Side-chain replacements in a minibinder against 3-hydroxybutyryl-CoA dehydratase

The starting design was a 63-residue helical minibinder that sat against a bacterial 3-hydroxybutyryl-CoA dehydratase, using its second and third helices. All structures and binding changes described here were computed predictions, not experimental observations.

Target sequence: MPAVLVQMPIVDLDGVAAGLAESQGRVTVLWQEGESLAFVARGREYRSEFHLNPSDEVMFMVRGQMNLHYRNPDGSEDVAVIPQGSAIYTRSGIPHSPRFPPDAFVLVVERLRKPGELDRFQWFCRACDTFLHEEAVHVDDYRTDPVGKAYRRFFDDLAARTCSACGDVMPAP

Starting binder sequence: MPVPVADADSDEDILALLIRMANGGPFSDLEFDILRVRARKSADRLGISREELNALFRAYRER

Folding the sequences together gives this model.
């Protein structure tokens, strides 16, 4: 094993991904210090929210493939497909939804949030793209699952999940 | 081998996948979500109304 350099840890990304696969965990935070946040995330079967991050994001596929759904300025949805070994740069404020299966793993590097900054999570009707709901959250410590309550507020609210324009109901996980 | 949804970028590929969906698939959730997005972009050129397309998606999800 390589020695940890003083204040400059070397991270074995394949090893982190293997550890997440074994534990069936969702996220391993690599660092959360200085101005930087980095983590490895394992995929999941169902994801519906679009994230509006005050930080730019770099996402690199350590293992497997990601379908990055995103929203254009005119509100339309598109998908970028990022294969293993490739990265994508997502500027702050672009509504995006990284979707990948439980046997795929992404490295994400982003900026730590400044005081008062809010991450936003938005949901749109799958049938007609009508805006459904937004949650705004201050992300302080990524190890504490800062967004789980926000997701629960949406999913527990049948009225919010029901499209006012067409009646389609977004399923809960 | 069926055309992978991630590689389907022509209107003809999308139509073939929609026919496969009408016949029961199967598609993973990830594949369904990509097809949904791409099919909406192809719908006018394929002569499929938004209503017809959404009915197909709903029928598939409910089976």
């Amino acid at each position: 094993m390589p020695a940890v350099l003083v204040q400059m840890p070397i991270v074995d990304l394949d090893g982190v991904a293997a550890g997440l696969a074994e534990s069936q965990g969702r996220v391993t935070v690599l660092w959360q210090e200085g101005e930087s946040l980095a983590f490895v995330a394992r995929g999941r079967e169902y994801r519906s929210e679009f994230h509006l991050n005050p930080s730019d994001e770099v996402m690199f596929m350590v293992r497997g493939q990601m379908n990055l759904h995103y929203r254009n300025p005119d509100g339309s949805e598109d998908v970028a497909v990022i294969p293993q070994g490739s990265a994508i740069y997502t500027r702050s404020g672009i509504p995006h939804s990284p979707r990948f299966p439980p046997d795929a793993f992404v490295l994400v590097v982003e900026r730590l949030r400044k005081p008062g900054e809010l991450d936003r999570f938005q949901w749109f009707c799958r049938a007609c793209d009508t805006f459904l709901h937004e949650e705004a959250v201050h992300v302080d410590d990524y190890r504490t699952d800062p967004v789980g309550k926000a997701y629960r507020r949406f999913f527990d609210d049948l009225a919010a999940r029901t499209c006012s324009a067409c009646g389609d109901v977004m399923p809960a996980p | 081998m069926p055309v992978p949804v991630a590689d389907a970028d022509s209107d003809e590929d999308i139509l073939a996948l929609l026919i496969r969906m009408a016949n029961g698939g199967p598609f993973s959730d990830l594949e369904f979500d990509i097809l949904r997005v791409r099919a909406r972009k192809s719908a006018d050129r394929l002569g499929i109304s938004r209503e017809e397309l959404n009915a197909l998606f709903r029928a598939y999800r409910e089976r």

Helix 2 supplied most of the interface. Binder L30 rested on target R99, F100 and P101, binder I34 on target N67 and V79, and binder V37 on the target strand from E77 to V79. Around them, binder D33, R36, R40 and K41 formed salt bridges with target R99, E77, D129 and D78, respectively. From helix 3, binder N54 hydrogen-bonded to the backbone of target A127, and binder R61 paired with target D168.

1. It would seem that A to L at position 6 left predicted affinity about where it was. This binder loop residue only grazed target Q65 and V81, and the larger leucine added just a glancing contact with target N67. A salt bridge also appeared between binder R50 and target D129. The leucine probably buried too little surface to matter, and the starting design remained the running best.

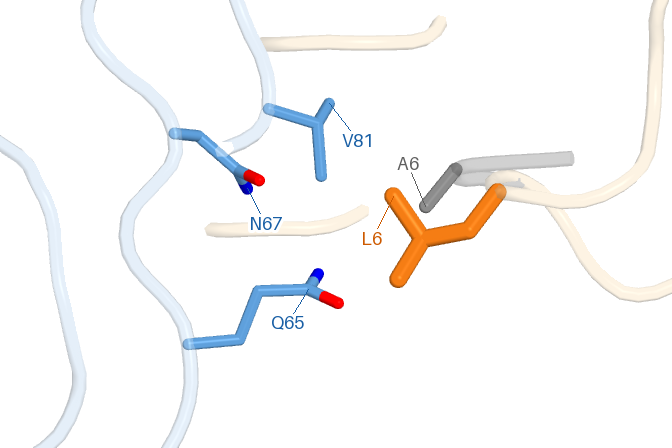
A to L at binder position 6, with the old side chain in gray, the new one in orange, and target Q65, N67 and V81 in blue. Dashes in these pictures mark polar contacts in a single prediction; a bond that most other predictions lack is treated as absent in the text.

2. Once L to Y at position 30 and R to D at position 40 were introduced, the modelled interaction persisted essentially unaltered. Both sites lay on helix 2. Tyrosine kept leucine's packing and added hydrogen bonds to the backbone of target R44 and F100. Aspartate gave up arginine's salt bridge to target D129 and its backbone bonds to target R126 and A127, while binder R36 lost its pairing with target E77. A gain may have cancelled a loss, but neither replacement was tested alone, and neither was kept.

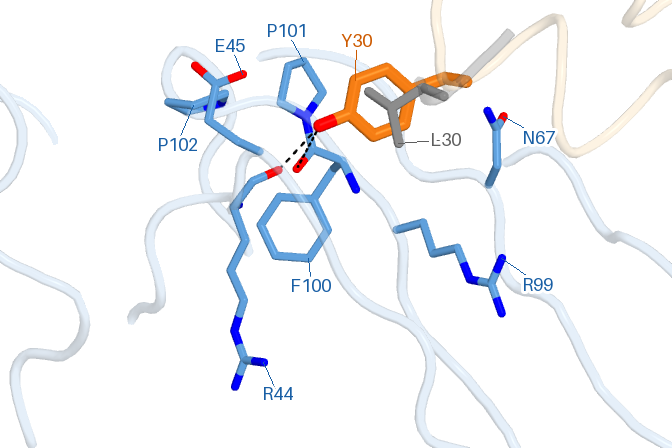
L to Y at binder position 30, shown with target R44, R99, F100 and P101.

3. The R to V change at position 38 seemed to hurt predicted binding. This helix 2 arginine had only brushed target V79 and V81, and valine made no lasting contact. Among other shifts, binder R40 lost its backbone bond to target R126 and its packing on target A127. The contacts at position 38 hardly explained the result, although valine's low preference for helices may have contributed. Arginine stayed.

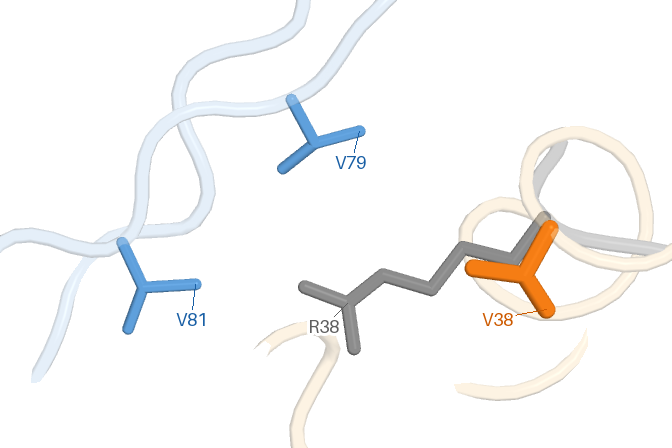
R to V at binder position 38, shown with target V79 and V81.

4. In comparison to the running best, the binder carrying R to G at position 61 showed no real change in predicted affinity. Near the end of helix 3, arginine had paired with target D168 while lying against the similarly charged target R126. Glycine removed both contacts, so the lost attraction and the relieved repulsion may have roughly balanced. The replacement was not carried forward.

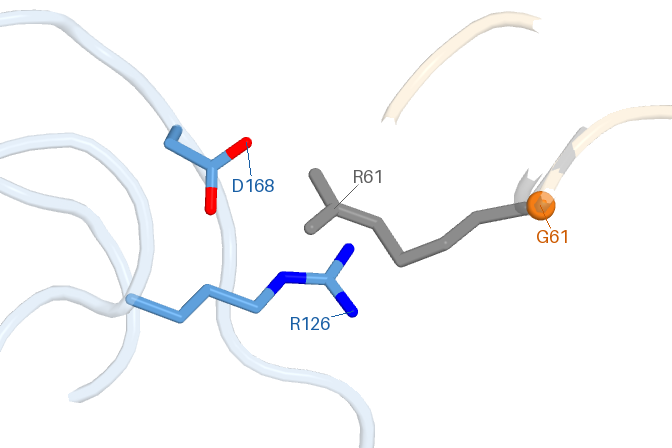
R to G at binder position 61, shown with target R126 and D168.

5. With D to T at position 33 present, the binder's predicted hold on the target loosened greatly. Aspartate in the middle of helix 2 had formed a salt bridge with target R99. The threonine variant could not be placed on the target with confidence, so its contacts were unknown. A neutral, branched side chain cannot supply that charge pair, which suggested that D33 helped anchor the helix. Aspartate was retained.

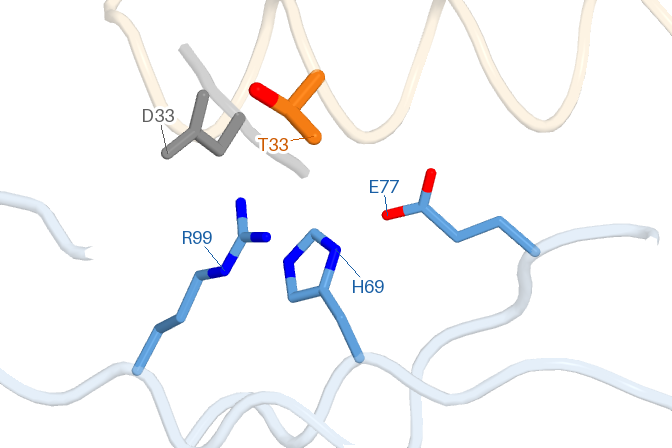
D to T at binder position 33, shown with target H69, E77 and R99.

6. For N to S at position 54, the prediction against this target was favorable. On helix 3, serine preserved the hydrogen bond to the backbone of target A127 and packed on target C128 instead of A127. Elsewhere, binder D29 and D33 gained salt bridges to target R126, binder F32 packed against it, and D29 no longer sat close to the negative target E45. Binder R40 and K41 gave up some contact. The smaller side chain plausibly let the binder settle better against this target loop. This variant became the running best.

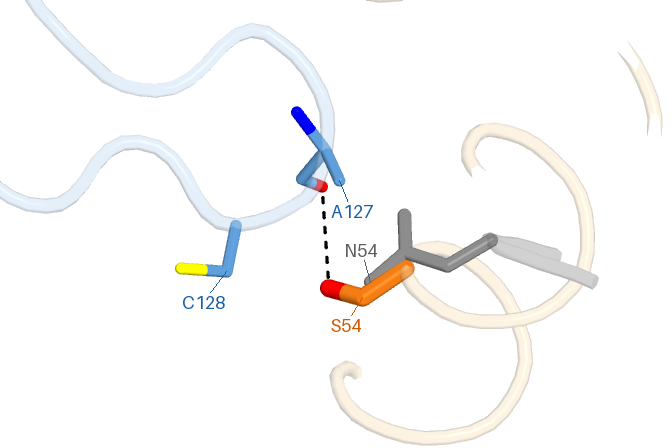
N to S at binder position 54, shown with target A127 and C128.

7. It would seem that R to I at position 50 left predicted affinity lower. Neither side chain at this helix 3 site held a steady target contact in this comparison, so direct contacts offered no explanation. However, binder D29 and D33 lost their salt bridges to target R126, and binder R36 lost its bond to that residue's backbone. The effect was presumably indirect, and the variant was dropped.

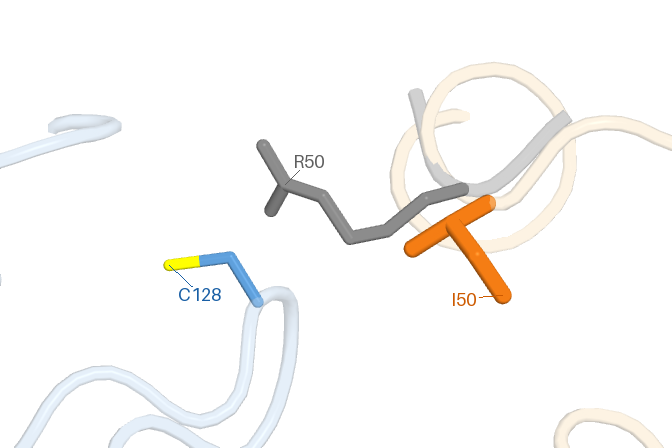
R to I at binder position 50, shown with target C128.

8. Once R to D at position 61 was introduced, the modelled interaction weakened. Arginine had paired with target D168, bonded to the backbone of target V169, and packed on target R126 and P171. Aspartate instead formed a salt bridge with R126, while binder D29, F32 and D33 lost their contacts with that residue. Since glycine had been tolerated here in the starting design, the trouble may have been an acid competing with helix 2 for target R126. Arginine stayed.

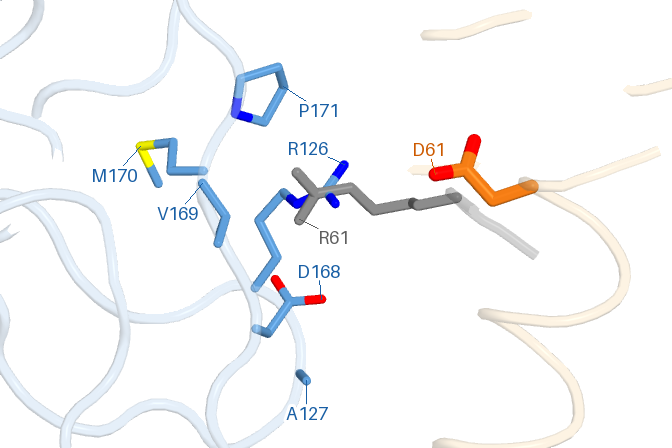
R to D at binder position 61, shown with target R126, D168, V169 and P171.

9. The R to K change at position 36 seemed to hurt predicted binding badly. Lysine on helix 2 kept the hydrogen bond to the backbone of target R126, but lost arginine's packing on that residue and its salt bridge to target E77. Binder D29, F32 and D33 also let go of target R126. Positive charge alone was apparently insufficient, perhaps because arginine's longer reach and broad, flat end can serve several partners at once. The replacement was discarded.

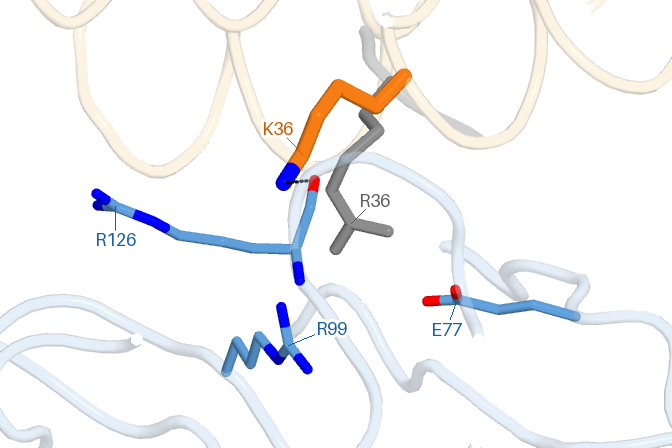
R to K at binder position 36, shown with target E77, R99 and R126.

10. In comparison to the running best, the binder carrying V to T at position 37 and F to Y at position 57 showed a large loss of predicted affinity. Threonine on helix 2 still lay on target E77, D78 and V79, and added a hydrogen bond to target H69. Tyrosine on helix 3 lost phenylalanine's contact with target A127, and binder D29, F32 and D33 disengaged from target R126. Each replacement put a hydroxyl on a nonpolar side chain, which can be costly where water is excluded, but their effects could not be separated. Neither was kept.

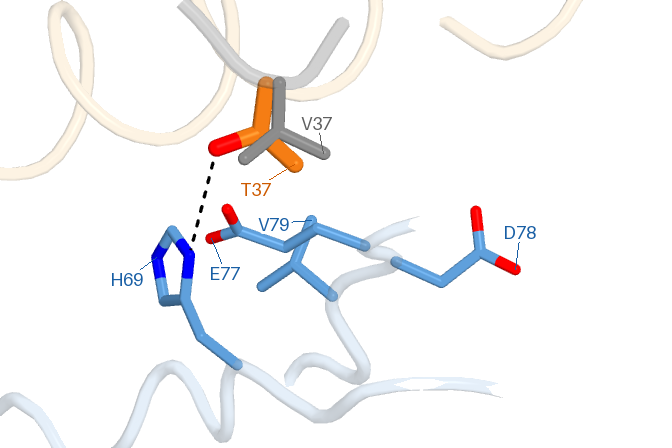
V to T at binder position 37, shown with target H69, E77, D78 and V79.

11. With D to E at position 29 and S to D at position 54 present, the predicted hold loosened sharply. Glutamate on helix 2 maintained the salt bridge to target R126. Aspartate lost serine's backbone hydrogen bond and only skimmed target A127 and C128, while binder F32, D33 and R36 each lost a contact with target R126. An acid may have been poorly suited to the loop bearing target D129, though the longer side chain at position 29 could also have contributed. The running best was unchanged.

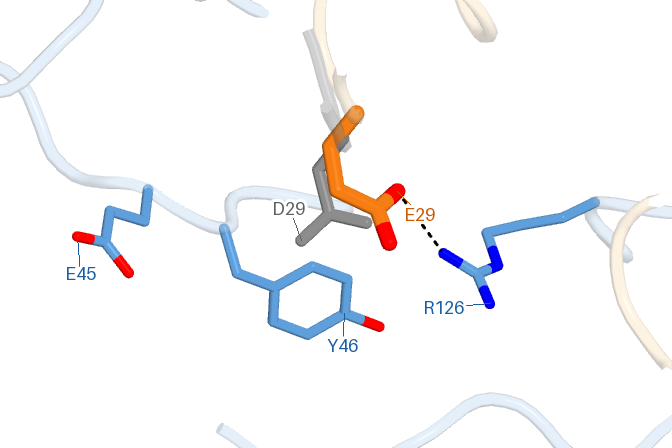
D to E at binder position 29, shown with target E45, Y46 and R126.

12. For E to Q at position 62, the computed effect on binding was favorable. Glutamate at the end of helix 3 had sat near target D168, putting like charges together. Glutamine, similar in size but neutral, touched D168 only lightly, and binder D29 gained packing on target Y46. Relief of repulsion was the simplest reading. This variant, carrying S54 and Q62, became the running best.

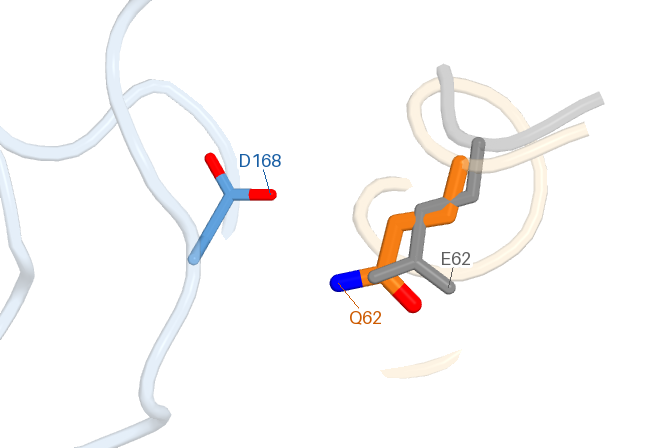
E to Q at binder position 62, shown with target D168.

13. It would seem that R to E at position 36 left predicted affinity far lower. Arginine's salt bridge to target E77 and its contacts with target R126 vanished, and glutamate found no stable partner. The whole binder shifted, with its D29 leaving target Y46 and R126 and its L30 moving from target R99 toward Q65 and N67. Repulsion from target E77 was likely, and together with the lysine result this pointed to a need for arginine itself. R36 stayed.

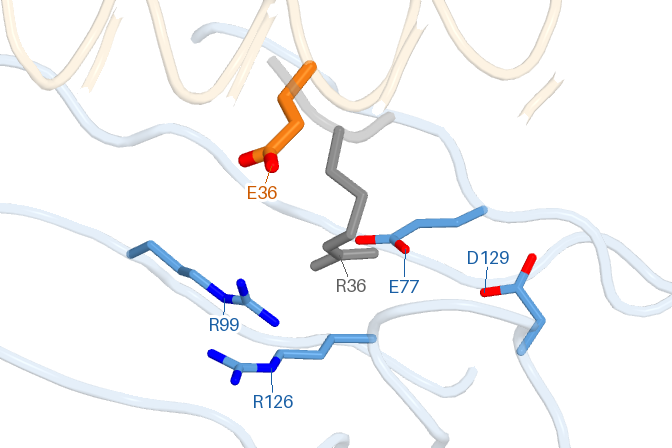
R to E at binder position 36, shown with target E77, R99, R126 and D129.

14. Once D to N at position 29 and R to E at position 38 were introduced, the modelled interaction weakened. Asparagine lost aspartate's salt bridge to target R126 and kept only faint contact with target E45 and Y46. At position 38, a light touch on target V81 gave way to a negative charge near target D78. Binder S54 also lost its bond to target A127, although binder R40 gained a pairing with target E77. Either charge change could have been responsible, and both were dropped.

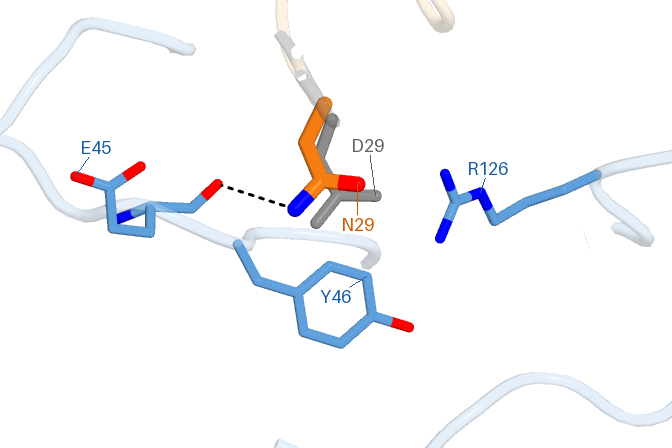
D to N at binder position 29, shown with target E45, Y46 and R126.

15. The combined change of R to A at position 20 and L to E at position 30 seemed to help predicted binding. Position 20, on helix 1, had no persistent target contact in either form. Leucine had rested on target E45, R99, F100 and P101, whereas glutamate hydrogen-bonded to target N67 and H69 and formed a salt bridge with target R99. Binder D29 engaged target R126 more fully and binder D33 bonded to target Y46, though binder I34 lost its packing on target V79. Glutamate appeared to suit this polar patch, but a contribution from alanine could not be excluded. Both replacements entered the running best.

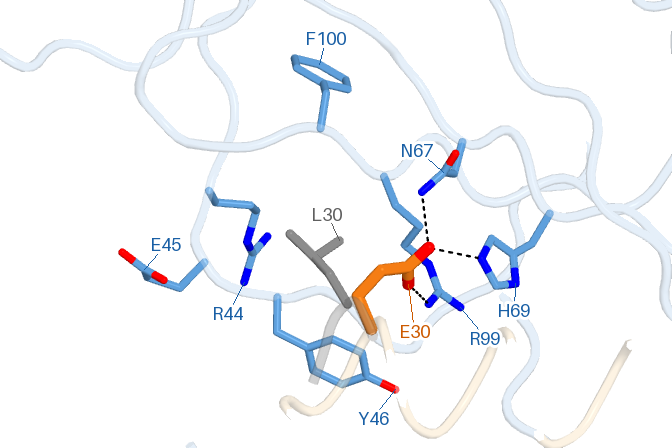
L to E at binder position 30, shown with target E45, N67, H69, R99 and F100.

16. In comparison to the running best, the binder carrying K to H at position 41 showed about the same predicted affinity. Lysine on helix 2 had formed a salt bridge with target D78. Histidine hydrogen-bonded to that residue and to the backbone of target E77, apparently a fair exchange of polar contacts. Lysine was retained.

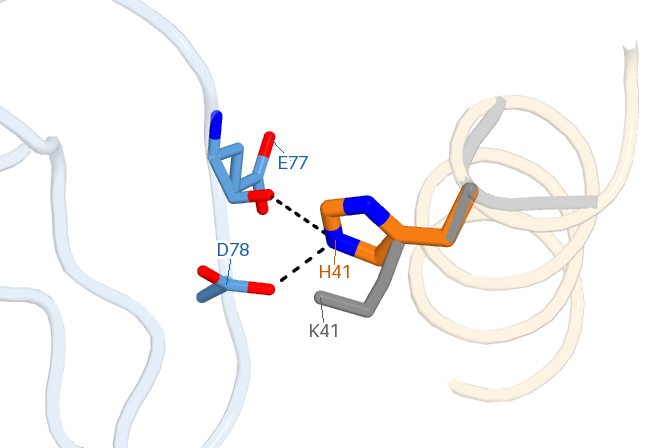
K to H at binder position 41, shown with target E77 and D78.

17. With E to M at position 30 present, the predicted hold loosened greatly. Methionine lay against target R99 and F100, much as leucine had, but lacked glutamate's salt bridge and its hydrogen bonds to target N67 and H69. Binder D29 lost some contact with target R126, and binder D33 lost its bond to target Y46. Because binder A20 was unchanged, this variant showed that position 30 mattered on its own, probably through glutamate's polar network. E30 stayed.

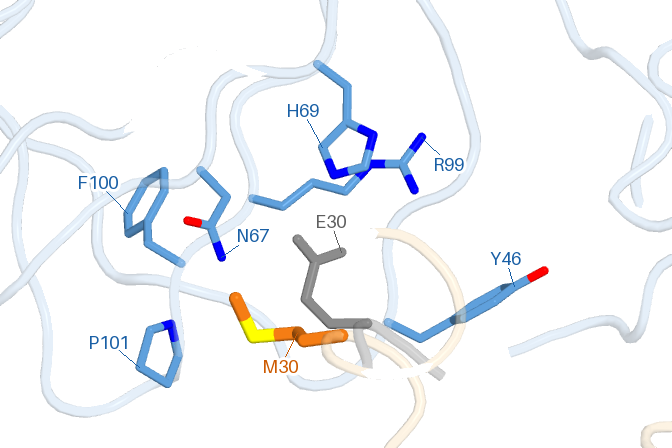
E to M at binder position 30, shown with target Y46, N67, H69, R99 and F100.

The best design overall was variant 15, which carried R to A at position 20, L to E at position 30, N to S at position 54 and E to Q at position 62. It was predicted to bind far better than the starting design, and its interface was modelled with confidence.

Final binder sequence: MPVPVADADSDEDILALLIAMANGGPFSDEEFDILRVRARKSADRLGISREELSALFRAYRQR

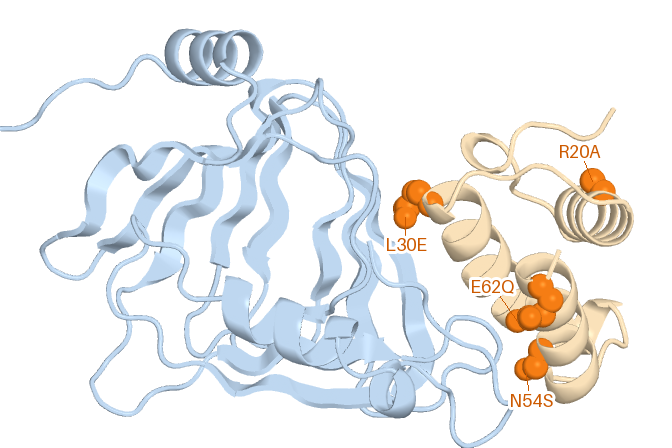
The final complex, with the target in pale blue, the binder in pale orange, and the side chains that differ from the start as orange spheres.

Against this target, the predictions favored an acidic patch early in binder helix 2, facing target R99 and R126. Binder E30 engaged target N67, H69 and R99, while binder D33 bridged both arginines and bonded to target Y46. Replacing either alone was very costly. Binder D29 and F32 added contacts to target R126, and many weaker variants lost these. Farther along, position 36 called for arginine, reaching target E77, D129 and the R126 backbone. Binder V37 supplied nonpolar packing on the target strand, binder R40 paired with target D129, and position 41 accepted lysine or histidine opposite target D78.

On helix 3, the predictions favored a small hydrogen-bonding serine at position 54 and a neutral residue at position 62. They also favored keeping binder R38 and R50, despite their sparse contacts when tested. They argued against an acid at position 61, lysine or glutamate at 36, threonine at 33 and methionine at 30. Added hydroxyls at 37 and 57, acids at 38 and 54, and replacements of D29 also looked risky, although that evidence came only from paired changes.